Mutating a minibinder against a glutathione-dependent peroxiredoxin

The target was a glutathione-dependent peroxiredoxin, a peroxide-reducing enzyme from Pseudomonadota bacteria.

Target sequence: MIKVGEELPSAKLFKLGEKGIDTIESTEYLADKKVVIVSVPSAFSSTCSIQLPGYIEKSQEILSKGIDEIVCLAVNNAFVMKAWEKNLEASDKVTFLSDGNGEFSKAMGLLADASMIGFGEISARYAAVASNNVLESVFVEAGTALEVSTAENLLNNL

The starting binder had 65 residues and three helices: GLSKKDILRLSYELLRKSIKEGSSPKTIKIIKEIIEKAKQEDDIGILIDYLIDVIILAQVNPNLN

Predicted structure:
């Protein structure tokens, strides 16, 4: 698992753009920014549907603490991530990017194989703060409770 | 489909595998607690979330310290 003070991995992320699916190099995208990353096991799941509205609701407060962007990741394709963004009405508050090949989650040490239930590979549930690709904090859920990766806990630790 | 019985069976299989692979006592305790919660739960969506949590704990093991 990635440690505080290490650089975030270089990985391909995806989003649905005007001409199809845009490939985004994570290191370049996250350069010269202070970001919050929220990564979840699956778009549209029950727990993720409680967690993400908290980030949307508190987005202005988070940004006012010197955060340039809030990025949501999941191991889902770009069509799924766009649909989830629309469902949550998250435009201009949280950026939804697809970790569709699981490359970012794998390099973070936070990928799990859920193929036994037909989910394929999934991300652990975590929130992180990084400046210019350097990890400053990471909060990984270690049970069923939505405790450490919430918007409220993130704000308390900014 | 994936019934409550299936979810419990898979959760116990993951628990046994985690014990055999030497997962931390803290991780094993948390997996056992999730299984006890799952026994009391009837909502299939919540049960699936519990099984996902067990799958992640068995592989990522965020309680290594």
């Amino acid at each position: 698992m990635i440690k505080v003070g290490e650089e975030l991995p270089s990985a391909k992320l995806f989003k649905l753009g005007e001409k199809g699916i845009d490939t985004i190099e994570s290191t370049e995208y996250l350069a010269d920014k202070k970001v919050v990353i929220v990564s979840v096991p699956s778009a549209f799941s029950s727990t993720c549907s409680i967690q993400l509205p908290g980030y949307i609701e508190k987005s202005q407060e988070i940004l006012s603490k010197g955060i340039d962007e809030i990025v949501c990741l999941a191991v889902n394709n770009a069509f799924v991530m766009k649909a989830w963004e629309k469902n949550l009405e998250a435009s201009d508050k949280v950026t939804f990017l697809s970790d569709g090949n699981g490359e970012f989650s794998k390099a973070m040490g936070l990928l799990a194989d859920a193929s036994m239930i037909g989910f394929g590979e999934i991300s652990a549930r975590y929130a992180a703060v990084a400046s210019n690709n350097v990890l400053e904090s990471v909060f990984v859920e270690a049970g069923t409770a939505l405790e450490v990766s919430t918007a409220e806990n993130l704000l308390n630790n900014l | 489909g994936l019934s409550k019985k299936d979810i419990l069976r898979l959760s116990y299989e993951l628990l046994r595998k985690s014990i055999k692979e030497g997962s931390s006592p803290k991780t094993i305790k948390i997996i056992k607690e999730i299984i006890e919660k799952a026994k009391q739960e009837d909502d299939i969506g919540i049960l699936i979330d519990y099984l996902i949590d067990v799958i992640i704990l068995a592989q990522v093991n965020p309680n290594l310290n």

The site consisted mostly of target loops: one around P41, a hydrophobic stretch bearing M116, I117 and F119, and a segment running from E141 to T144. Every structure and binding effect described here was computed, not measured. Each design was made from the best one so far, called the baseline, and its mutations were kept only if it improved on that baseline. Residues belong to the binder unless assigned to the target.

1. L10M changed a helix 1 leucine that rested against target M116. The mutant was predicted to stick to the target about as well as the baseline. Methionine kept the same contact, plausibly because it is similarly sized and hydrophobic.

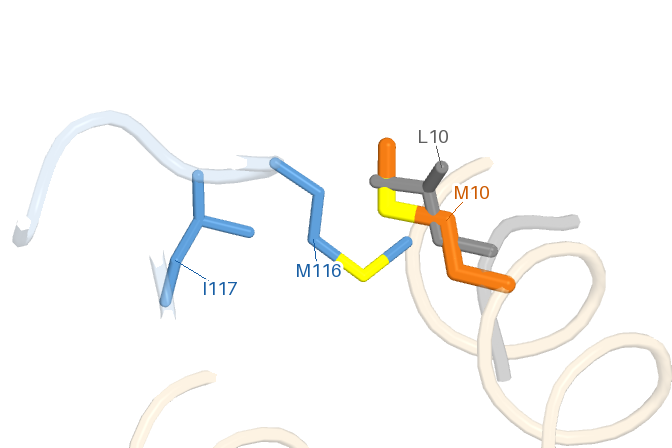
L10M beside target M116 and I117, with the old side chain gray, the new one orange and target residues blue. Dashes in these pictures mark polar contacts in a single prediction; the text follows the consensus of the predictions, so the two can differ.

2. D53Q replaced a helix 3 aspartate that lay against target T144. Per the model, it probably enhanced recognition of the target, and it joined the baseline. Glutamine hydrogen-bonded to the backbone of target E141 and G143. Those bonds may have helped, as may the removal of a negative charge near the acidic target E141.

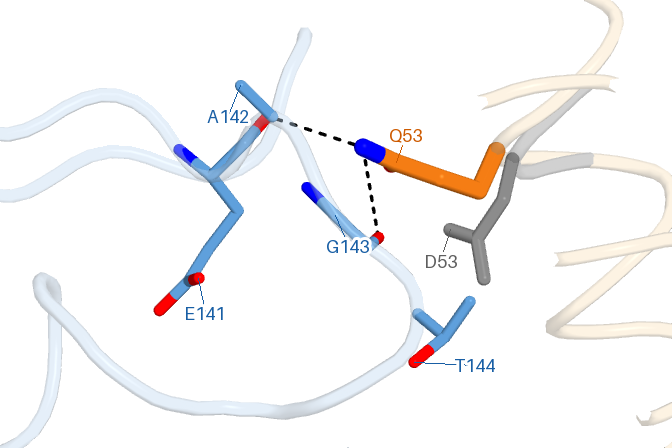
D53Q with target E141, A142, G143 and T144.

3. L51I altered a helix 3 leucine that only grazed target I117. Predicted association was favored over the baseline, and the mutation was kept. Isoleucine settled against target I117 and I48 gained contact with target F119, although I30 left target A142. Branching closer to the backbone apparently suited this hydrophobic loop.

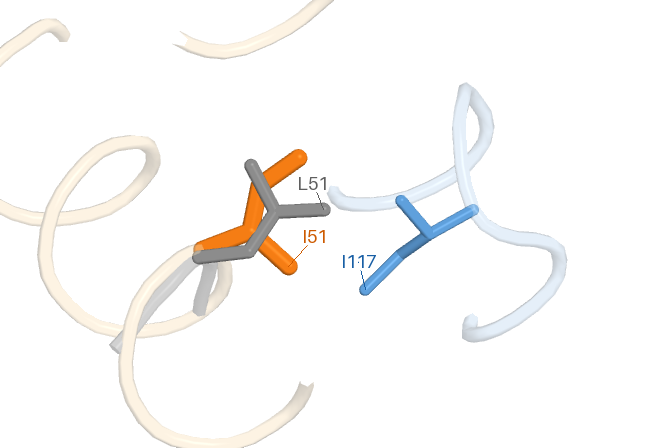
L51I beside target I117.

4. E33M/L57I changed a helix 2 glutamate that brushed target T144 and a helix 3 leucine that contacted target A142. The variant was modelled as about as good a binder as the baseline. M33 leaned on target T144 and I57 preserved leucine's contact, so the added packing brought no evident benefit.

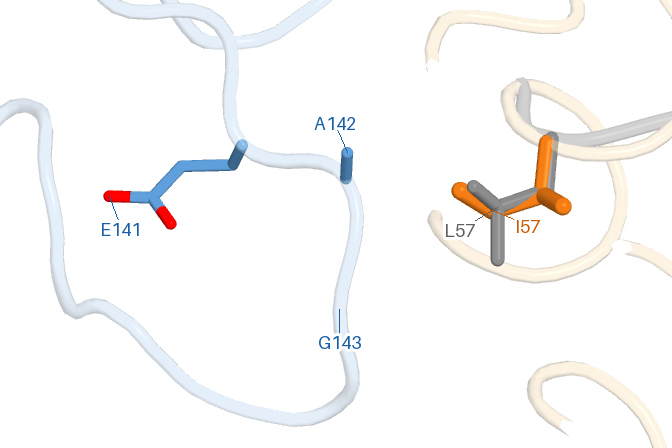
L57I with target E141, A142 and G143.

5. L10H replaced a leucine that now only skimmed target M116 and I117. The prediction placed it below the baseline. Histidine contacted target M116, while contacts shifted around target A142 to T144. A polar ring was probably a poorer neighbor for this greasy patch than leucine or methionine.

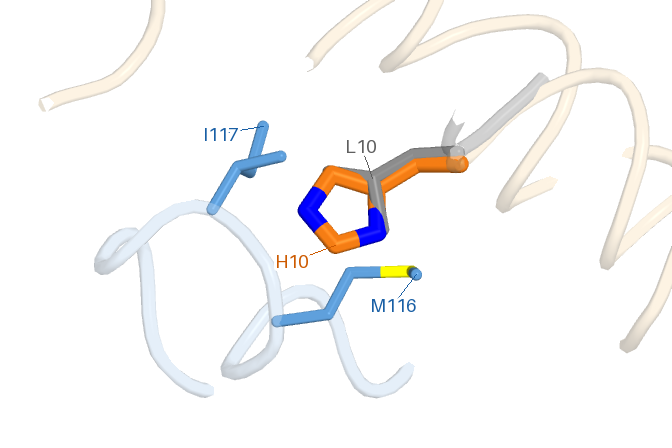
L10H beside target M116 and I117.

6. I52R/P62A changed a helix 3 isoleucine seated on target P41 and F119, and a loop proline touching target V140 and A142. Following these mutations, the complex showed impaired predicted binding. R52 additionally reached target I122 but brought its positive charge near target R125, while A62 largely lost proline's contacts. Repulsion, lost packing or both could have been responsible.

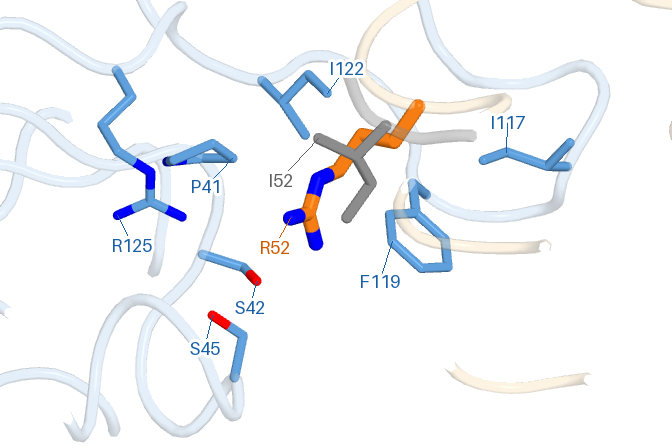
I52R amid target residues including P41, F119, I122 and R125.

7. I48V/I52W changed two helix 3 isoleucines that met target F119, with I52 also on target P41. This binder was expected to stick less well than the baseline. V48 kept its contact, W52 added target S42, S45 and I122, and D49 formed a salt bridge with target R125. However, Q53 lost its bond to target G143 and L57 left target A142, suggesting that the bulky ring displaced the helix.

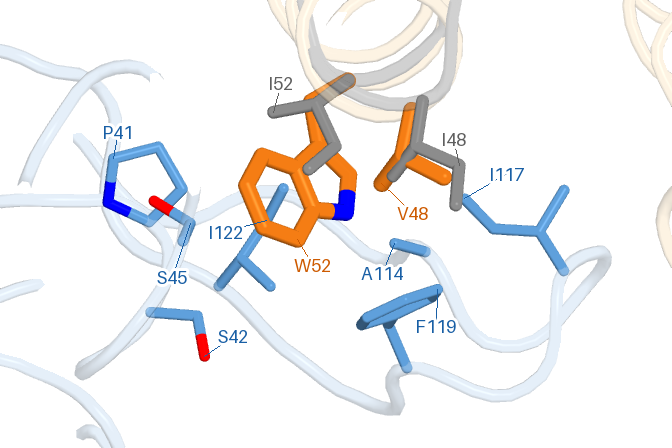
I48V/I52W amid target residues including P41, S42, S45, F119 and I122.

8. L10F/L14D replaced two helix 1 leucines, L10 at the fringe of target M116 and I117, and L14 directly against target M116. Per the model, the pair probably impaired recognition severely. Both new residues touched target M116, but I51 lost target I117. Placing a charged aspartate against a hydrophobic surface was a likely cost, though phenylalanine's bulk could also have contributed.

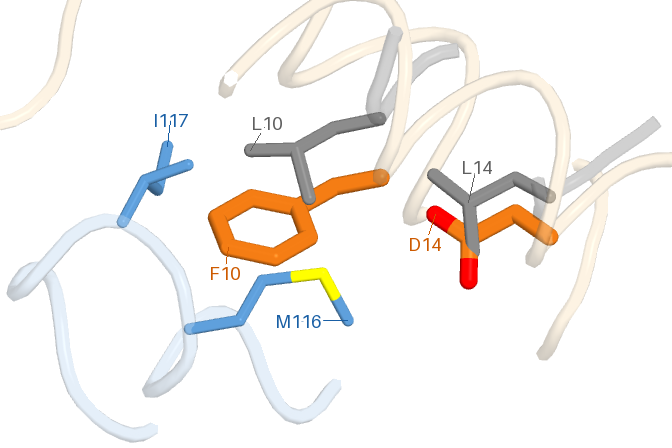
L10F/L14D with target M116 and I117.

9. I30P/Q53G changed a helix 2 isoleucine lying on target G143 and the glutamine bonded to the backbone of target E141 and G143. Computed association was disfavored relative to the baseline. Both replacements scarcely reached the target. Proline and glycine also tend to destabilize helices, so either could have done the damage.

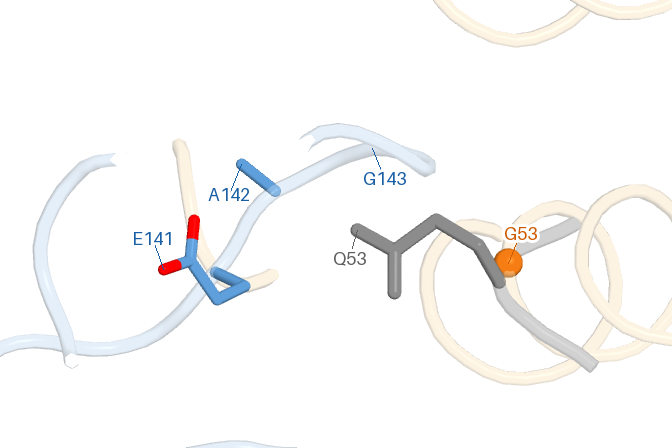
Q53G with target E141, A142 and G143.

10. I46K replaced a helix 3 isoleucine in marginal contact with target S46. The variant was predicted to bind about as well as the baseline. Lysine stayed equally peripheral, presumably leaving its charge in water.

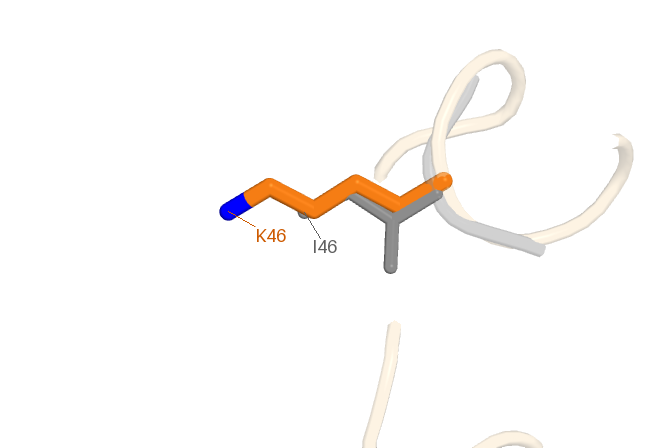
I46K, with no target residue close enough to be drawn.

11. D49T/L57K changed a helix 3 aspartate hydrogen-bonded to both backbone and side chain of target T47, and the leucine on target A142. The calculation put this design below the baseline. T49 kept only the side-chain bond, and K57 hardly met target A142. Either loss might explain the decline.

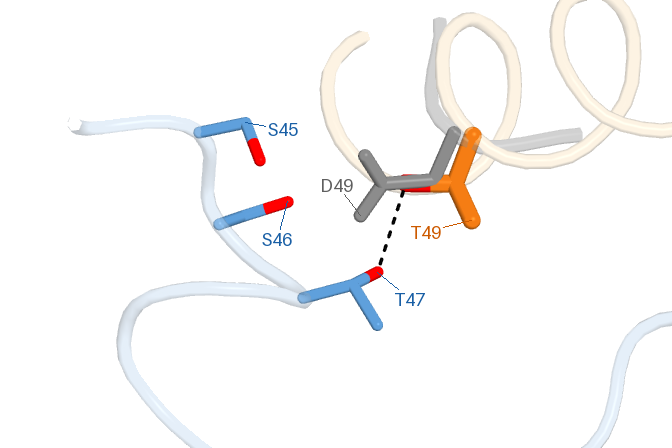
D49T with target S45, S46 and T47.

12. Y50L replaced a helix 3 tyrosine that brushed target T144. Afterward, modelled binding was essentially unchanged. Leucine made similarly faint contact, suggesting that the aromatic ring contributed little in this baseline.

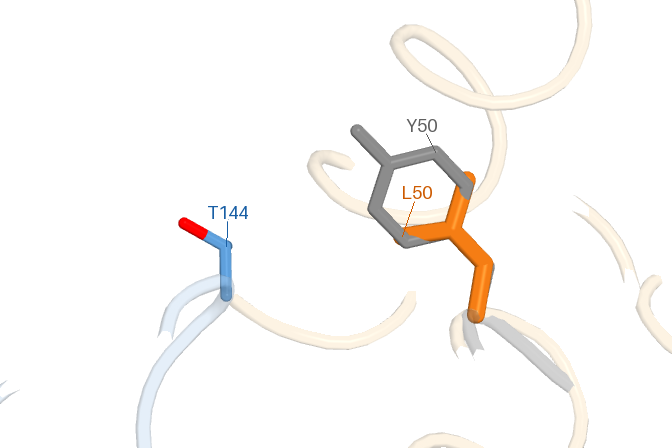
Y50L beside target T144.

13. V54I/N61L changed a helix 3 valine and an asparagine in the following loop, neither in steady contact with the target. This binder was predicted to stick better than the baseline, and both mutations were kept. L61 packed against target V140, while I54 still had no steady partner. Nearby, I30 and a Q53 hydrogen bond moved from target G143 to A142. The new hydrophobic contact was a plausible cause, but an indirect effect of I54 could not be excluded.

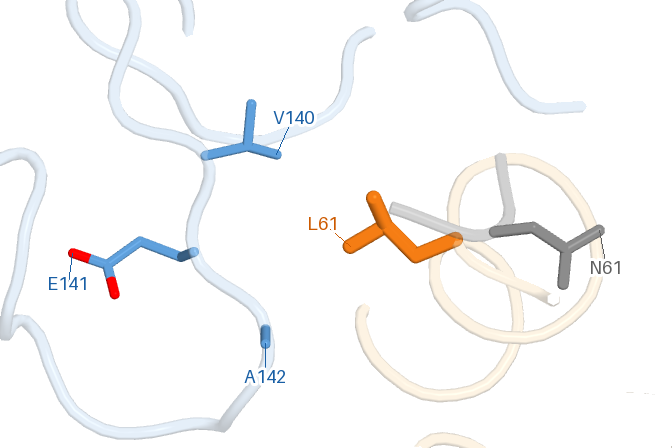
N61L with target V140, E141 and A142.

14. I30F enlarged the isoleucine now resting on target A142. Per the model, it probably left recognition intact. Phenylalanine covered both target A142 and G143, so there seemed to be room for a ring but little reward for one.

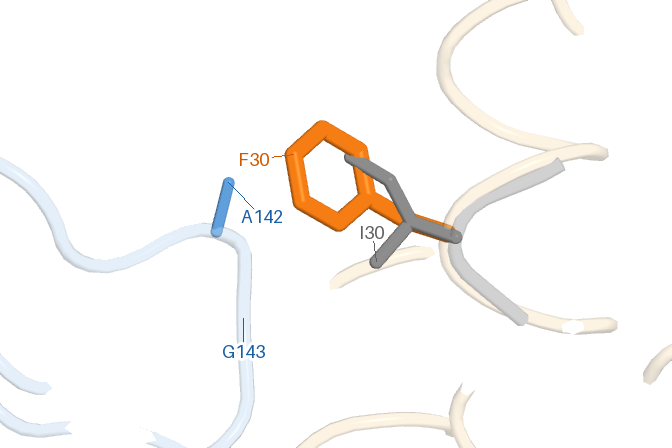
I30F beside target A142 and G143.

15. I34V/I52M changed a helix 2 isoleucine on target T144 and the isoleucine nestled among target P41, I117, F119 and I122. Predicted association was on par with the baseline. V34 kept its contact, and M52 retained all but target I117. Being uncharged and flexible, methionine may have fitted more easily than arginine or tryptophan.

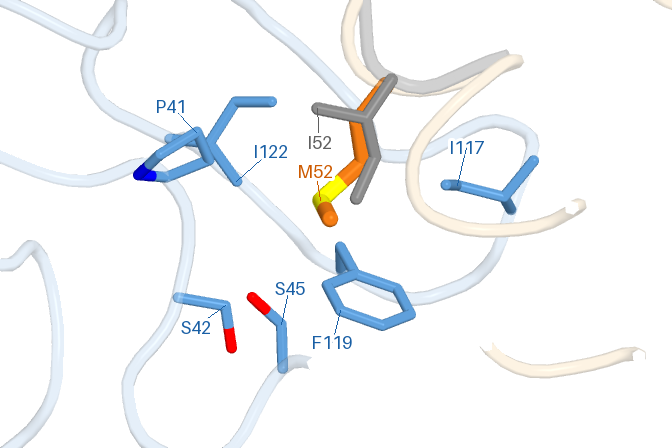
I52M amid target residues including P41, I117, F119 and I122.

16. Q53V/V60A replaced the glutamine bonded to the backbone of target E141 and A142, and a helix 3 valine on target L110 and A112. The variant was computed to be about as good a binder as the baseline. V53 lay against target G143 and T144 without those bonds, and A60 kept only target L110. Glutamine's bonds thus looked dispensable, although new contacts from L10 and L64 may have compensated.

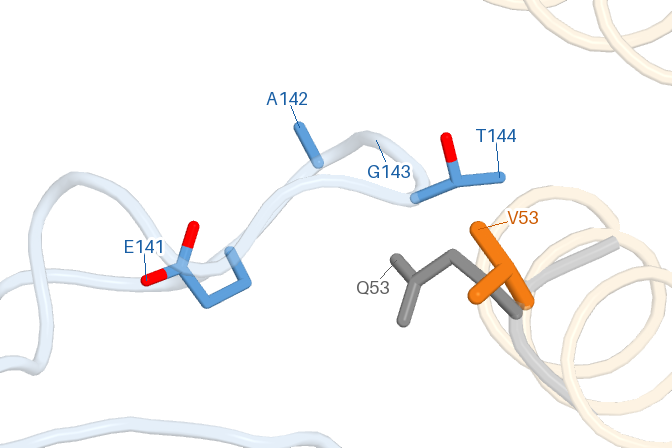
Q53V with target E141, A142, G143 and T144.

17. I48L altered an isoleucine lying against target F119. The prediction placed it level with the baseline. Leucine only grazed that ring, implying that close packing from this position was not essential.

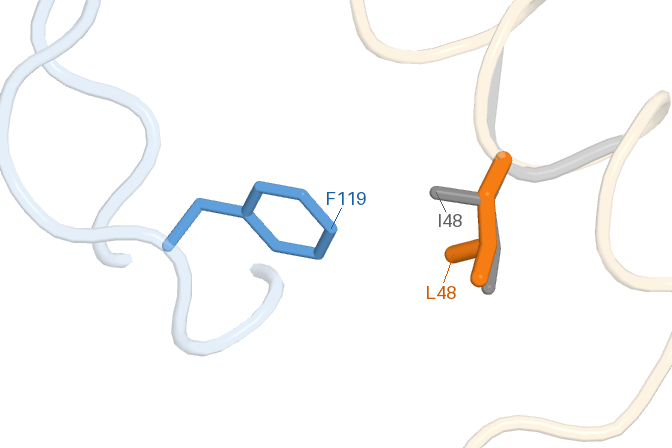
I48L beside target F119.

18. L64M changed a leucine near the C terminus that just reached target A142. The resulting complex showed about the same predicted binding. Methionine made fuller contact with that alanine, but a contact from a potentially mobile tail may have been worth little.

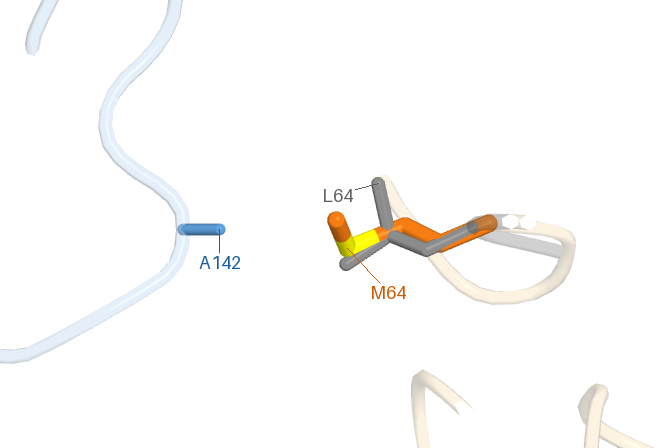
L64M beside target A142.

19. Q53K replaced the glutamine that bonded to the backbone of target E141 and A142 and rested on target A142 and G143. This binder was expected to stick about as well as the baseline. Lysine lost the bonds and leaned on target T144. The earlier gain from D53Q may therefore have owed more to removing aspartate than to adding hydrogen bonds.

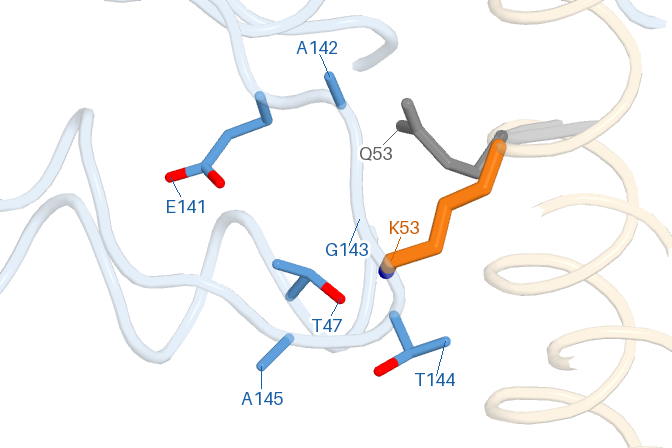
Q53K with target T47 and E141 through A145.

The best design overall was design 13, which carried L51I/D53Q/V54I/N61L. It was predicted to bind far better than the starting binder, and its interface was modelled with confidence.

Final sequence: GLSKKDILRLSYELLRKSIKEGSSPKTIKIIKEIIEKAKQEDDIGILIDYIIQIIILAQVLPNLN

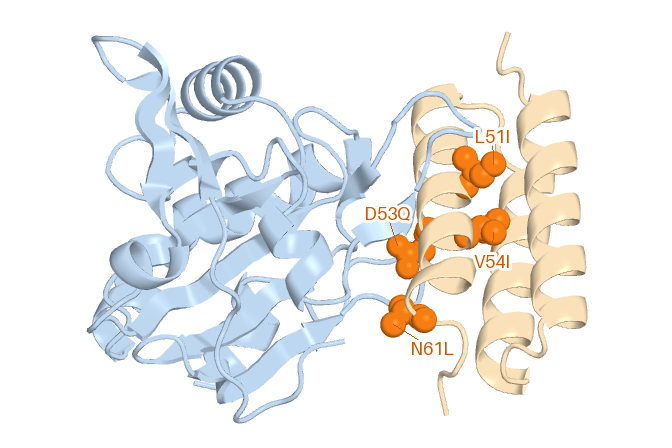
The final complex, with the target pale blue, the binder pale orange and side chains that differ from the start as orange spheres.

The predictions favored a mostly hydrophobic interface carried by helix 3. Isoleucines 51, 52, 55 and 56 covered the surface around target P41, M116, I117, F119 and I122, supported by L2 and L14. Position 52 suited a medium-sized nonpolar side chain, and position 10 leucine or methionine. Farther along, the favored arrangement had leucine or isoleucine at 57 on target A142 and leucine at 61 on target V140, the latter tested only together with I54.

Among polar contacts, the favored design retained D49 bonded to target T47, along with K37 bonded to target T144 and Q59 to the backbone of target D113, though neither K37 nor Q59 was varied. Position 53 preferred glutamine to aspartate but also accepted lysine and, in a paired change, valine. Positions 46, 48, 50 and 64 each tolerated a substitution without gain.

The predictions argued against histidine at 10. With less certainty, because the mutations came in pairs, they also disfavored charges at the hydrophobic positions 14, 52 and 57, tryptophan at 52, threonine at 49, and proline or glycine within the contacting helices. Extra contact alone did not reliably improve predicted binding.